The target was the 4Fe-4S binding protein from a Chloroflexota bacterium.

Target sequence: MGGSMEDGAPGAWEVLVNNRACENKQTCIDVCPTDVFDMLPATVRHPLFWLKIKAHGGQQAVPVREESCIGCMECVTACPELAITVTRRVAS

Starting minibinder sequence: PSMEEMARMAGDYVRESSPEGAAFWDEVSDDVMDLIKGGKLKEAADFFKDRLDGHKEFVKQNMTPANRDAVAMMNTFLDIMEMAAAS

This is the structural model for those sequences.
């Protein structure tokens, strides 16, 4: 019998950024205590979403260190576009 | 693309995304297009923003992924109109 994972262990939380909503406001970078996000070039394909994000500097938040997330939800509440969701992983 | 073409692209996306979004877009698009064609881009943006705020309250109780996606496109179109009106 293996033990259960501890709360706050790496990979306990799924972090998603909706790149159709993210406008490069960088509030998630500002508030994240464990540095989950980088700003990377936008990859959205639809011409209107692309035009919007290019006008905002062409970058969007990416949760490149998702395993560092502790579930604090600061990024969720700080994002003015509500682009970020954080959920506890229940099963693989 | 012209503002008229961008409005059509946004409408196509919204109609494919959700029935609630499609109904909203169909209700407001003629008025928005009339303002755009009349060169009244700031007024078009203000009208659309007001109506979109009401739509957001309407779908709040049923914020499916489809409704969220449609709202994202409508916010994007609004932002595009606002940027063009400010230039």

Every structure and outcome described here was computed by a model that predicts how the two proteins meet, and none was measured in a laboratory.

Step 1 introduced S29A, R68Q and D79E into the binder, and predicted binding improved. In helix 4, E79 kept the old aspartate's contact with target K52 and hydrogen bond to target H56, and now also rested against that histidine, though it remained near the like charge of target E23. Q68 grazed target N18 and L82, where the arginine had found no steady partner, while position 29 in helix 2 stayed out of contact. The gain could not be assigned to one mutation, and all three entered the baseline, the design on which further changes were made.

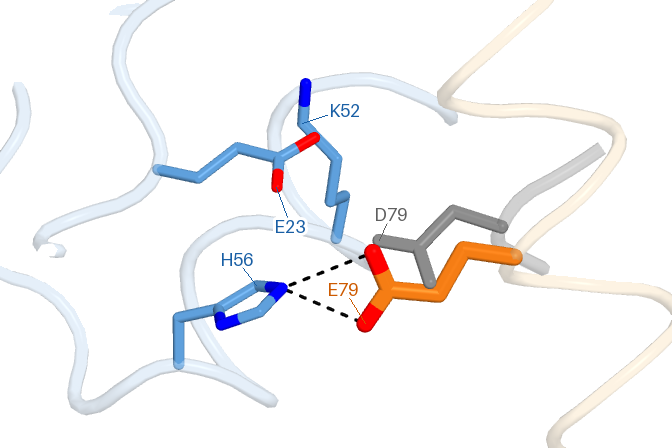
D79E is shown with target E23, K52 and H56, with the old side chain in gray, the new one in orange and target residues in blue. Throughout, dashed lines are the polar contacts of just the one model drawn; some don't hold up in repeat predictions, and the text doesn't count them.

Step 2 combined Q68H, D69K and I80V, all in helix 4, for a large predicted loss. The binder could no longer be placed reliably, so only the old contacts offered clues. D69 had formed a salt bridge with target R20, and I80 had lain against target L48. A lysine facing an arginine may have been repelled, and valine offers less hydrophobic surface than isoleucine, but neither effect was isolated. The baseline stood.

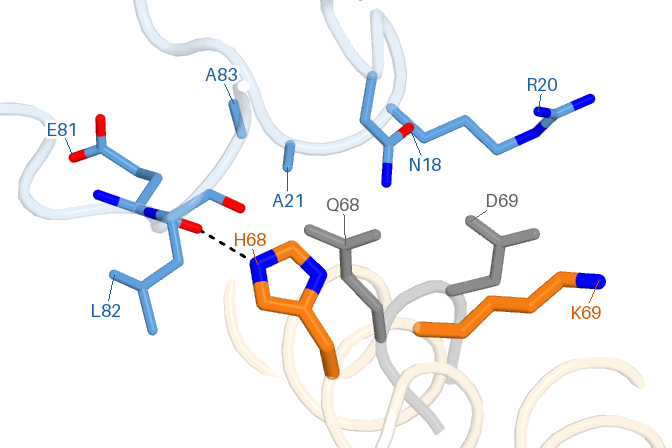
Q68H and D69K are shown with target N18, R20, A21, E81, L82 and A83.

In step 3, M6Q, T76L and E79D left predicted binding about unchanged and were not kept. In helix 1, position 6 lost its contact with target L48, and M9 parted from target P47 and L48. L76 still met target L48 and K52, but without threonine's hydrogen bond to K52, and D79 let go of target K52 and H56. New contacts may have compensated: binder Y13 hydrogen-bonded to target R20, and binder K56 and V59 reached target L82.

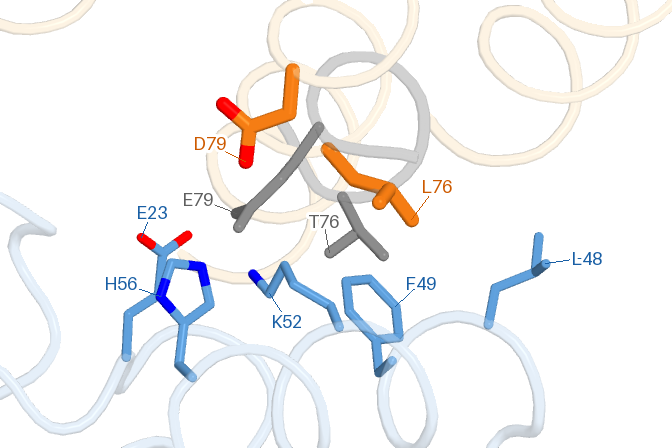
T76L and E79D are shown with target E23, L48, F49, K52 and H56.

Step 4 brought M63P, A72G and E79K, and predicted affinity fell sharply. No dependable arrangement of the complex emerged. A72 had nestled against target R20 and F49, and glycine both removes that methyl group and tends to loosen a helix. E79K reversed a charge beside target K52, while proline restricted a loop position that had no steady target contact at this stage. Any of these could have contributed, and none was retained.

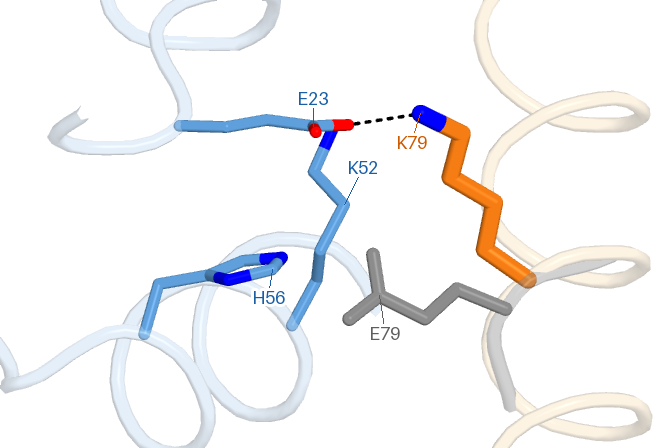
E79K is shown with target E23, K52 and H56.

Step 5 made the single mutation V71F and gave a large predicted gain. The valine in helix 4 had made no steady contact with the target, whereas the phenylalanine reached target L82. Binder K56 and V59 in helix 3 gathered around the same leucine, and K56 hydrogen-bonded to the backbone of target P80. Binder M83 left target A55, and D69 lay less closely against target R20. The larger ring probably completed a hydrophobic cradle for the target's leucine that outweighed those losses. This design became the baseline.

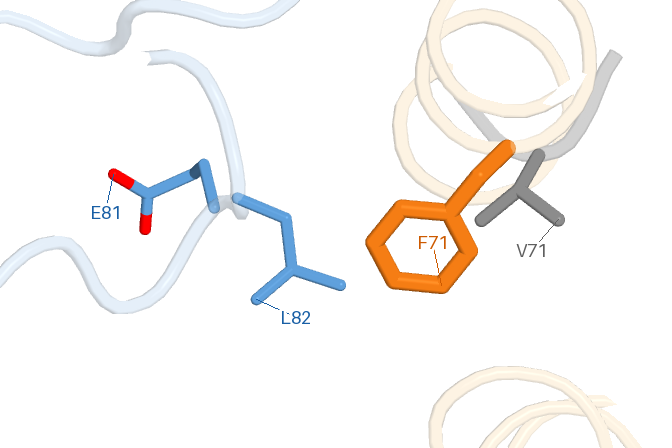
V71F is shown with target E81 and L82.

In step 6, Y13H, D69Q and N75E were predicted to destabilize the complex severely. The model found no convincing placement for the binder. Previously, Y13 in helix 1 had leaned on target H46 and F49, D69 had hydrogen-bonded to target N18 and paired with target R20, and N75 in helix 4 had hydrogen-bonded to target E23. Putting an acid opposite that glutamate was one plausible cause, and shrinking the aromatic side chain another. The mutations were dropped.

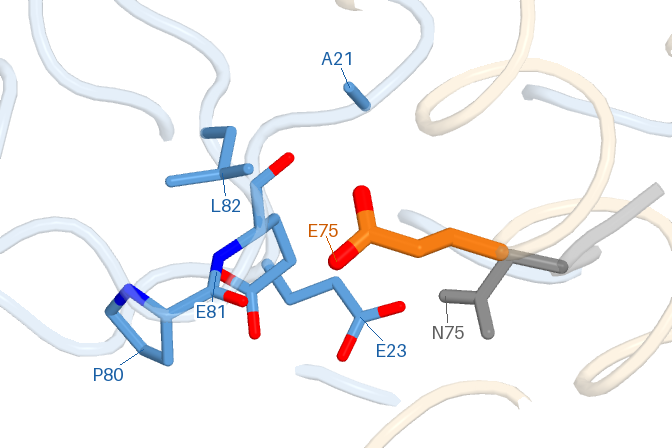
N75E is shown with target A21, E23, P80, E81 and L82.

Step 7 tested A23K, with essentially no change in predicted binding. Neither alanine nor lysine at this position in the binder's helix 2 engaged the target, which probably explains why the added charge mattered little. Binder D69 settled against target R20 again, but the baseline kept its alanine.

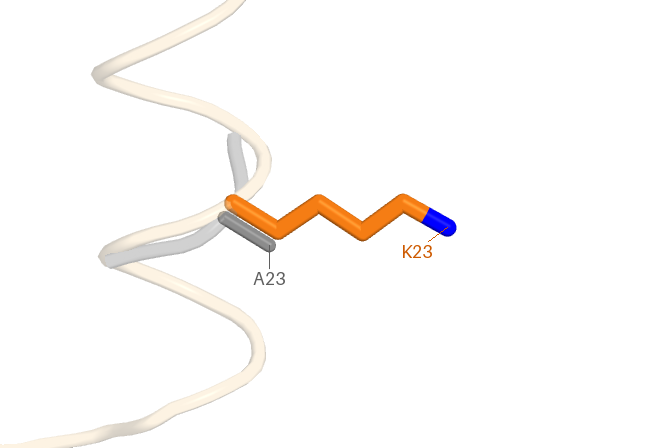
Binder mutation A23K is shown, with no target residue near enough to draw.

With K60E, D69K and F71Y in step 8, predicted binding was greatly reduced. Binder positions 60, in helix 3, and 71 both stayed against target L82. K69, however, only brushed target N18 and R20, having lost the aspartate's hydrogen bond and salt bridge. That made D69K the likeliest culprit, although added polarity around the target's leucine could also have hurt. A new hydrogen bond from binder Y13 to target R20 did not rescue the design, which was set aside.

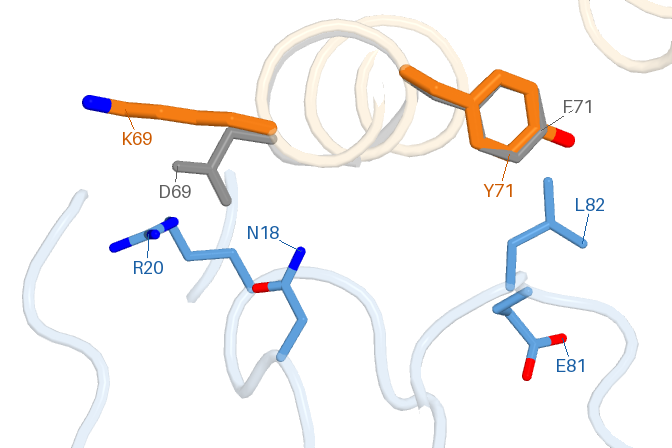
D69K and F71Y are shown with target N18, R20, E81 and L82.

Step 9 introduced D30P, and predicted affinity rose. Neither residue at this helix 2 position made steady contact with the target, so the contacts did not explain the result. Proline restricts the backbone and may have favored a useful local shape in the binder. The mutation joined the baseline.

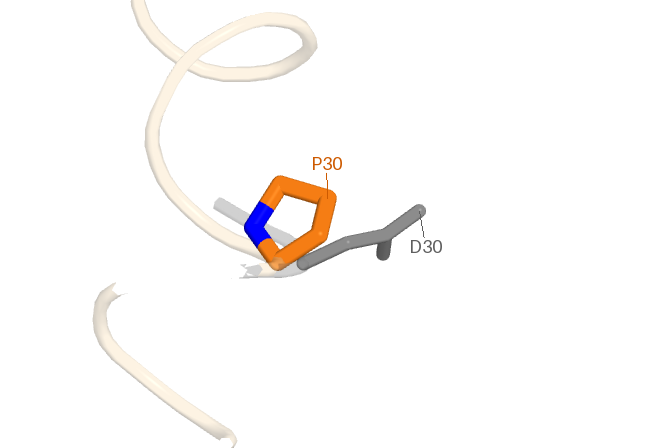
Binder mutation D30P is shown, with no target residue near enough to draw.

Step 10 brought in A10F, A72W and T76W, and the predicted loss was large. No reliable complex was modelled. A10 in helix 1 had just reached target L48, A72 had fitted against target R20, A21 and F49, and T76 had met target L48, F49 and K52. Large aromatic groups probably overcrowded a surface where small residues already reached the target, though no single mutation could be blamed. The baseline was retained.

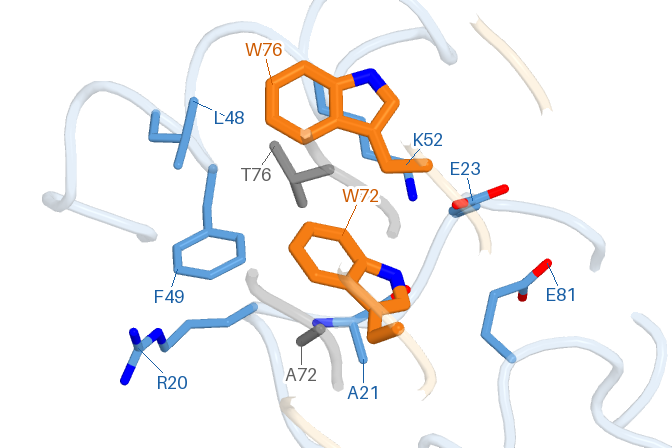
A72W and T76W are shown with target R20, A21, E23, L48, F49, K52 and E81.

In step 11, M63L, P65L and D69P sharply reduced predicted binding. The binder's loop residue M63 had by now come to lie on target L82 and T85, and leucine kept neither contact. Position 65 lost a glancing contact with target N18. P69 still touched target R20 but had no hydrogen bond or salt bridge, and binder K56 and V59 came away from target L82. Changes around the start of helix 4 may have shifted this whole part of the interface. None was carried forward.

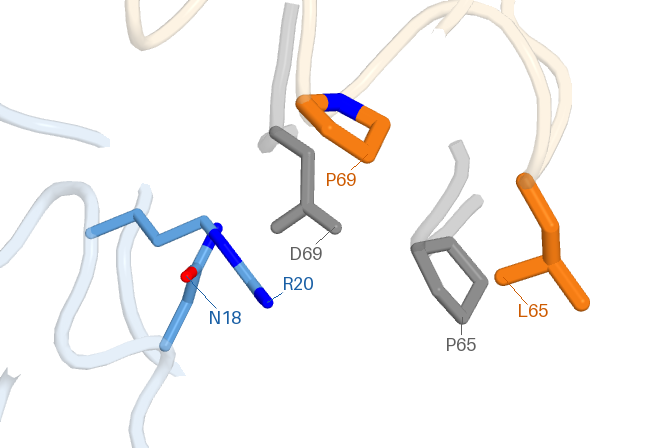
D69P and P65L are shown with target N18 and R20.

Step 12 tried D69E alone, and predicted affinity fell. Glutamate preserved both the hydrogen bond to target N18 and the salt bridge with target R20, and binder M83 regained target A55, so the contacts gave no clear reason for the loss. The longer, more flexible side chain may have made the same interactions with poorer geometry. Aspartate stayed in the baseline.

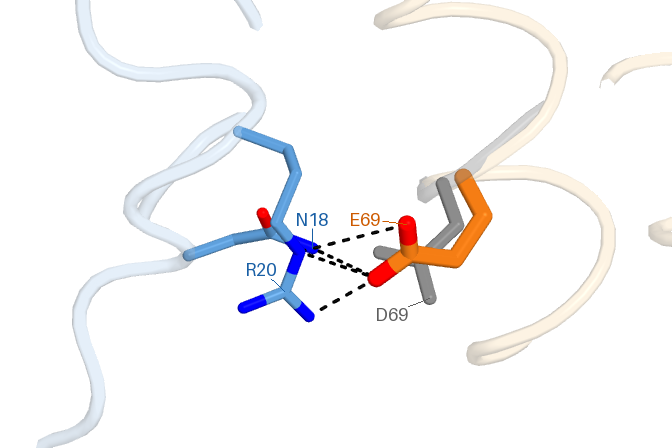
D69E is shown with target N18 and R20.

After M3I in step 13, predicted binding was about the same. This helix 1 position had no steady target partner with either hydrophobic side chain, consistent with the neutral result. The mutation was not adopted.

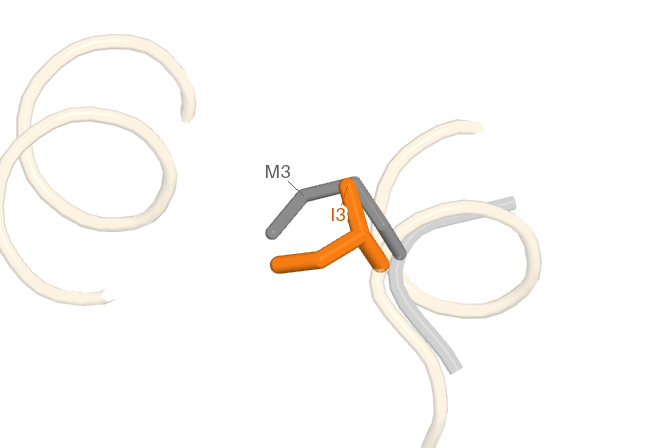
Binder mutation M3I is shown, with no target residue near enough to draw.

Step 14 made T76S, with no appreciable predicted gain or loss. Serine still touched target K52 but gave up the hydrogen bond to it, along with the contacts with target L48 and F49. Among other shifts, binder N75 lost its hydrogen bond to target E23, while E79 settled against target H56. Together with step 3, this suggested that threonine's hydrogen bond was dispensable: a residue can have many neighbors without being essential. The baseline kept T76.

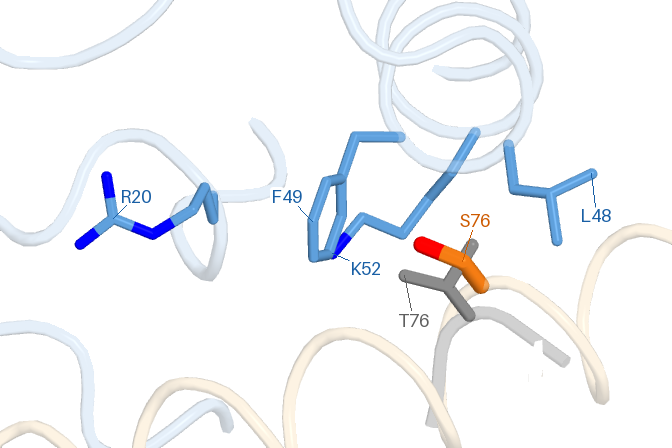
T76S is shown with target R20, L48, F49 and K52.

Step 15 combined Y13D, D69N and A72Q, which were predicted to destabilize the complex strongly. D13 only skimmed target H46 and lost target F49, N69 made only faint contact with target N18 and R20, and Q72 kept target R20 and A21 but also lost F49. Binder V59, Q68 and F71 all disengaged from target L82. Replacing two partners of the target's phenylalanine with more polar residues plausibly loosened the wider interface. The design was discarded.

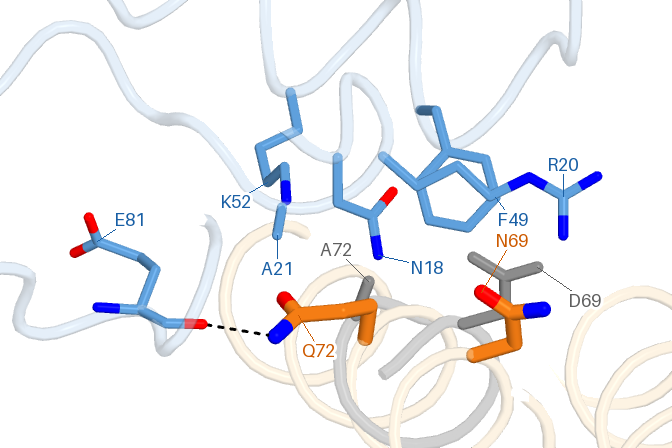
A72Q and D69N are shown with target N18, R20, A21, F49, K52 and E81.

Step 16 tested D69N by itself, and predicted affinity held roughly steady. Asparagine kept the hydrogen bond to target N18 and lay against target R20 without a salt bridge, while binder Y13 gained a hydrogen bond to that arginine, perhaps compensating. Set beside D69E, this suggested that side-chain length mattered more here than negative charge. It also implied that the loss in step 15 depended on Y13D, A72Q or the combination of mutations. The baseline did not change.

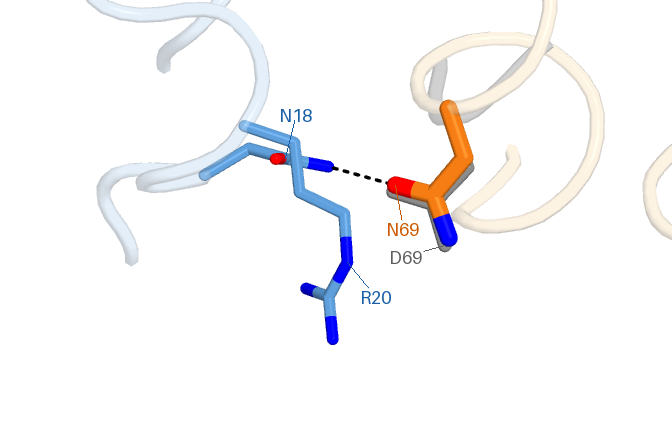
D69N is shown with target N18 and R20.

Step 17 introduced M73E, and predicted binding dropped steeply. The model could not settle on a bound arrangement. From helix 4, the methionine had reached target H46, L48 and F49, a largely nonpolar patch. Burying a carboxylate there would probably cost its hydration and return little. Because the mutation came alone, the loss could be tied to this position, and methionine was retained.

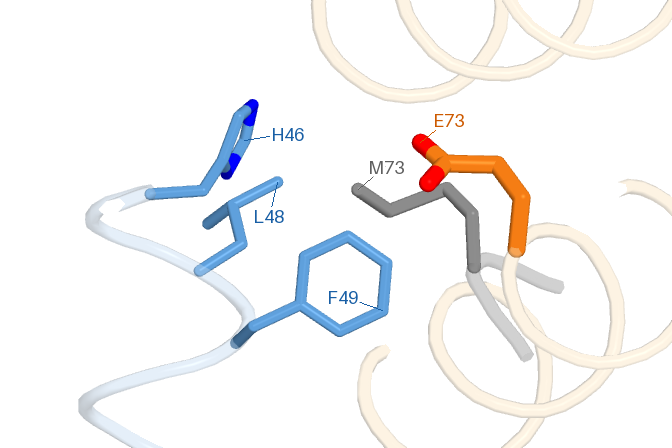
M73E is shown with target H46, L48 and F49.

The best design overall was the baseline reached in step 9, carrying S29A, D30P, R68Q, V71F and D79E. Its interface was modelled with confidence, and its predicted binding was greatly improved over the start.

Final minibinder sequence: PSMEEMARMAGDYVRESSPEGAAFWDEVAPDVMDLIKGGKLKEAADFFKDRLDGHKEFVKQNMTPANQDAFAMMNTFLEIMEMAAAS

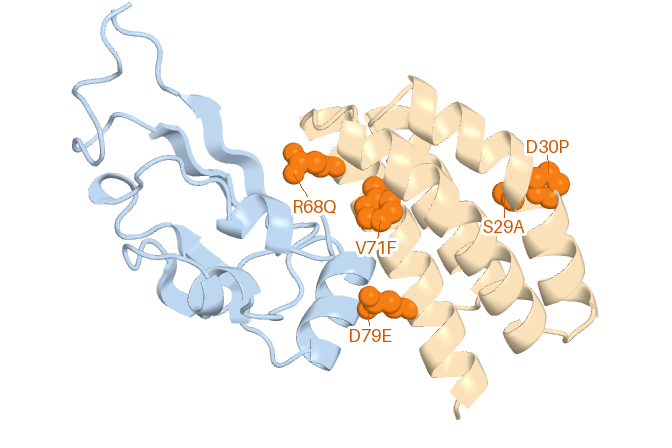
The whole final complex is shown with the target in pale blue, the binder in pale orange and the side chains that differ from the start as orange spheres.

Taken together, the predictions favored a binder that covered two hydrophobic areas of the target. Around target L48 and F49, that meant a nonpolar side chain such as methionine at binder position 73, supported by M6, M9, the aromatic Y13 and I80. Around target L82, it meant a large hydrophobic ring at binder position 71, flanked by K56, V59, K60 and M63, with K56 and Q68 hydrogen-bonding to the target's backbone. At target N18 and R20, the predictions favored a short hydrogen-bonding residue, aspartate or asparagine, at binder position 69, with alanine kept nearby at 72. Binder position 76 accepted serine as well as threonine, and proline at 30 helped without steady target contact.

The clearest things to avoid were an acid at binder position 73 and the longer glutamate at 69. The predictions also disfavored lysine or proline at 69, glycine or larger residues at 72, tryptophan at 76, an acid at 75, lysine at 79 and loss of the tyrosine at 13, though each of those warnings came only from steps that changed several residues at once.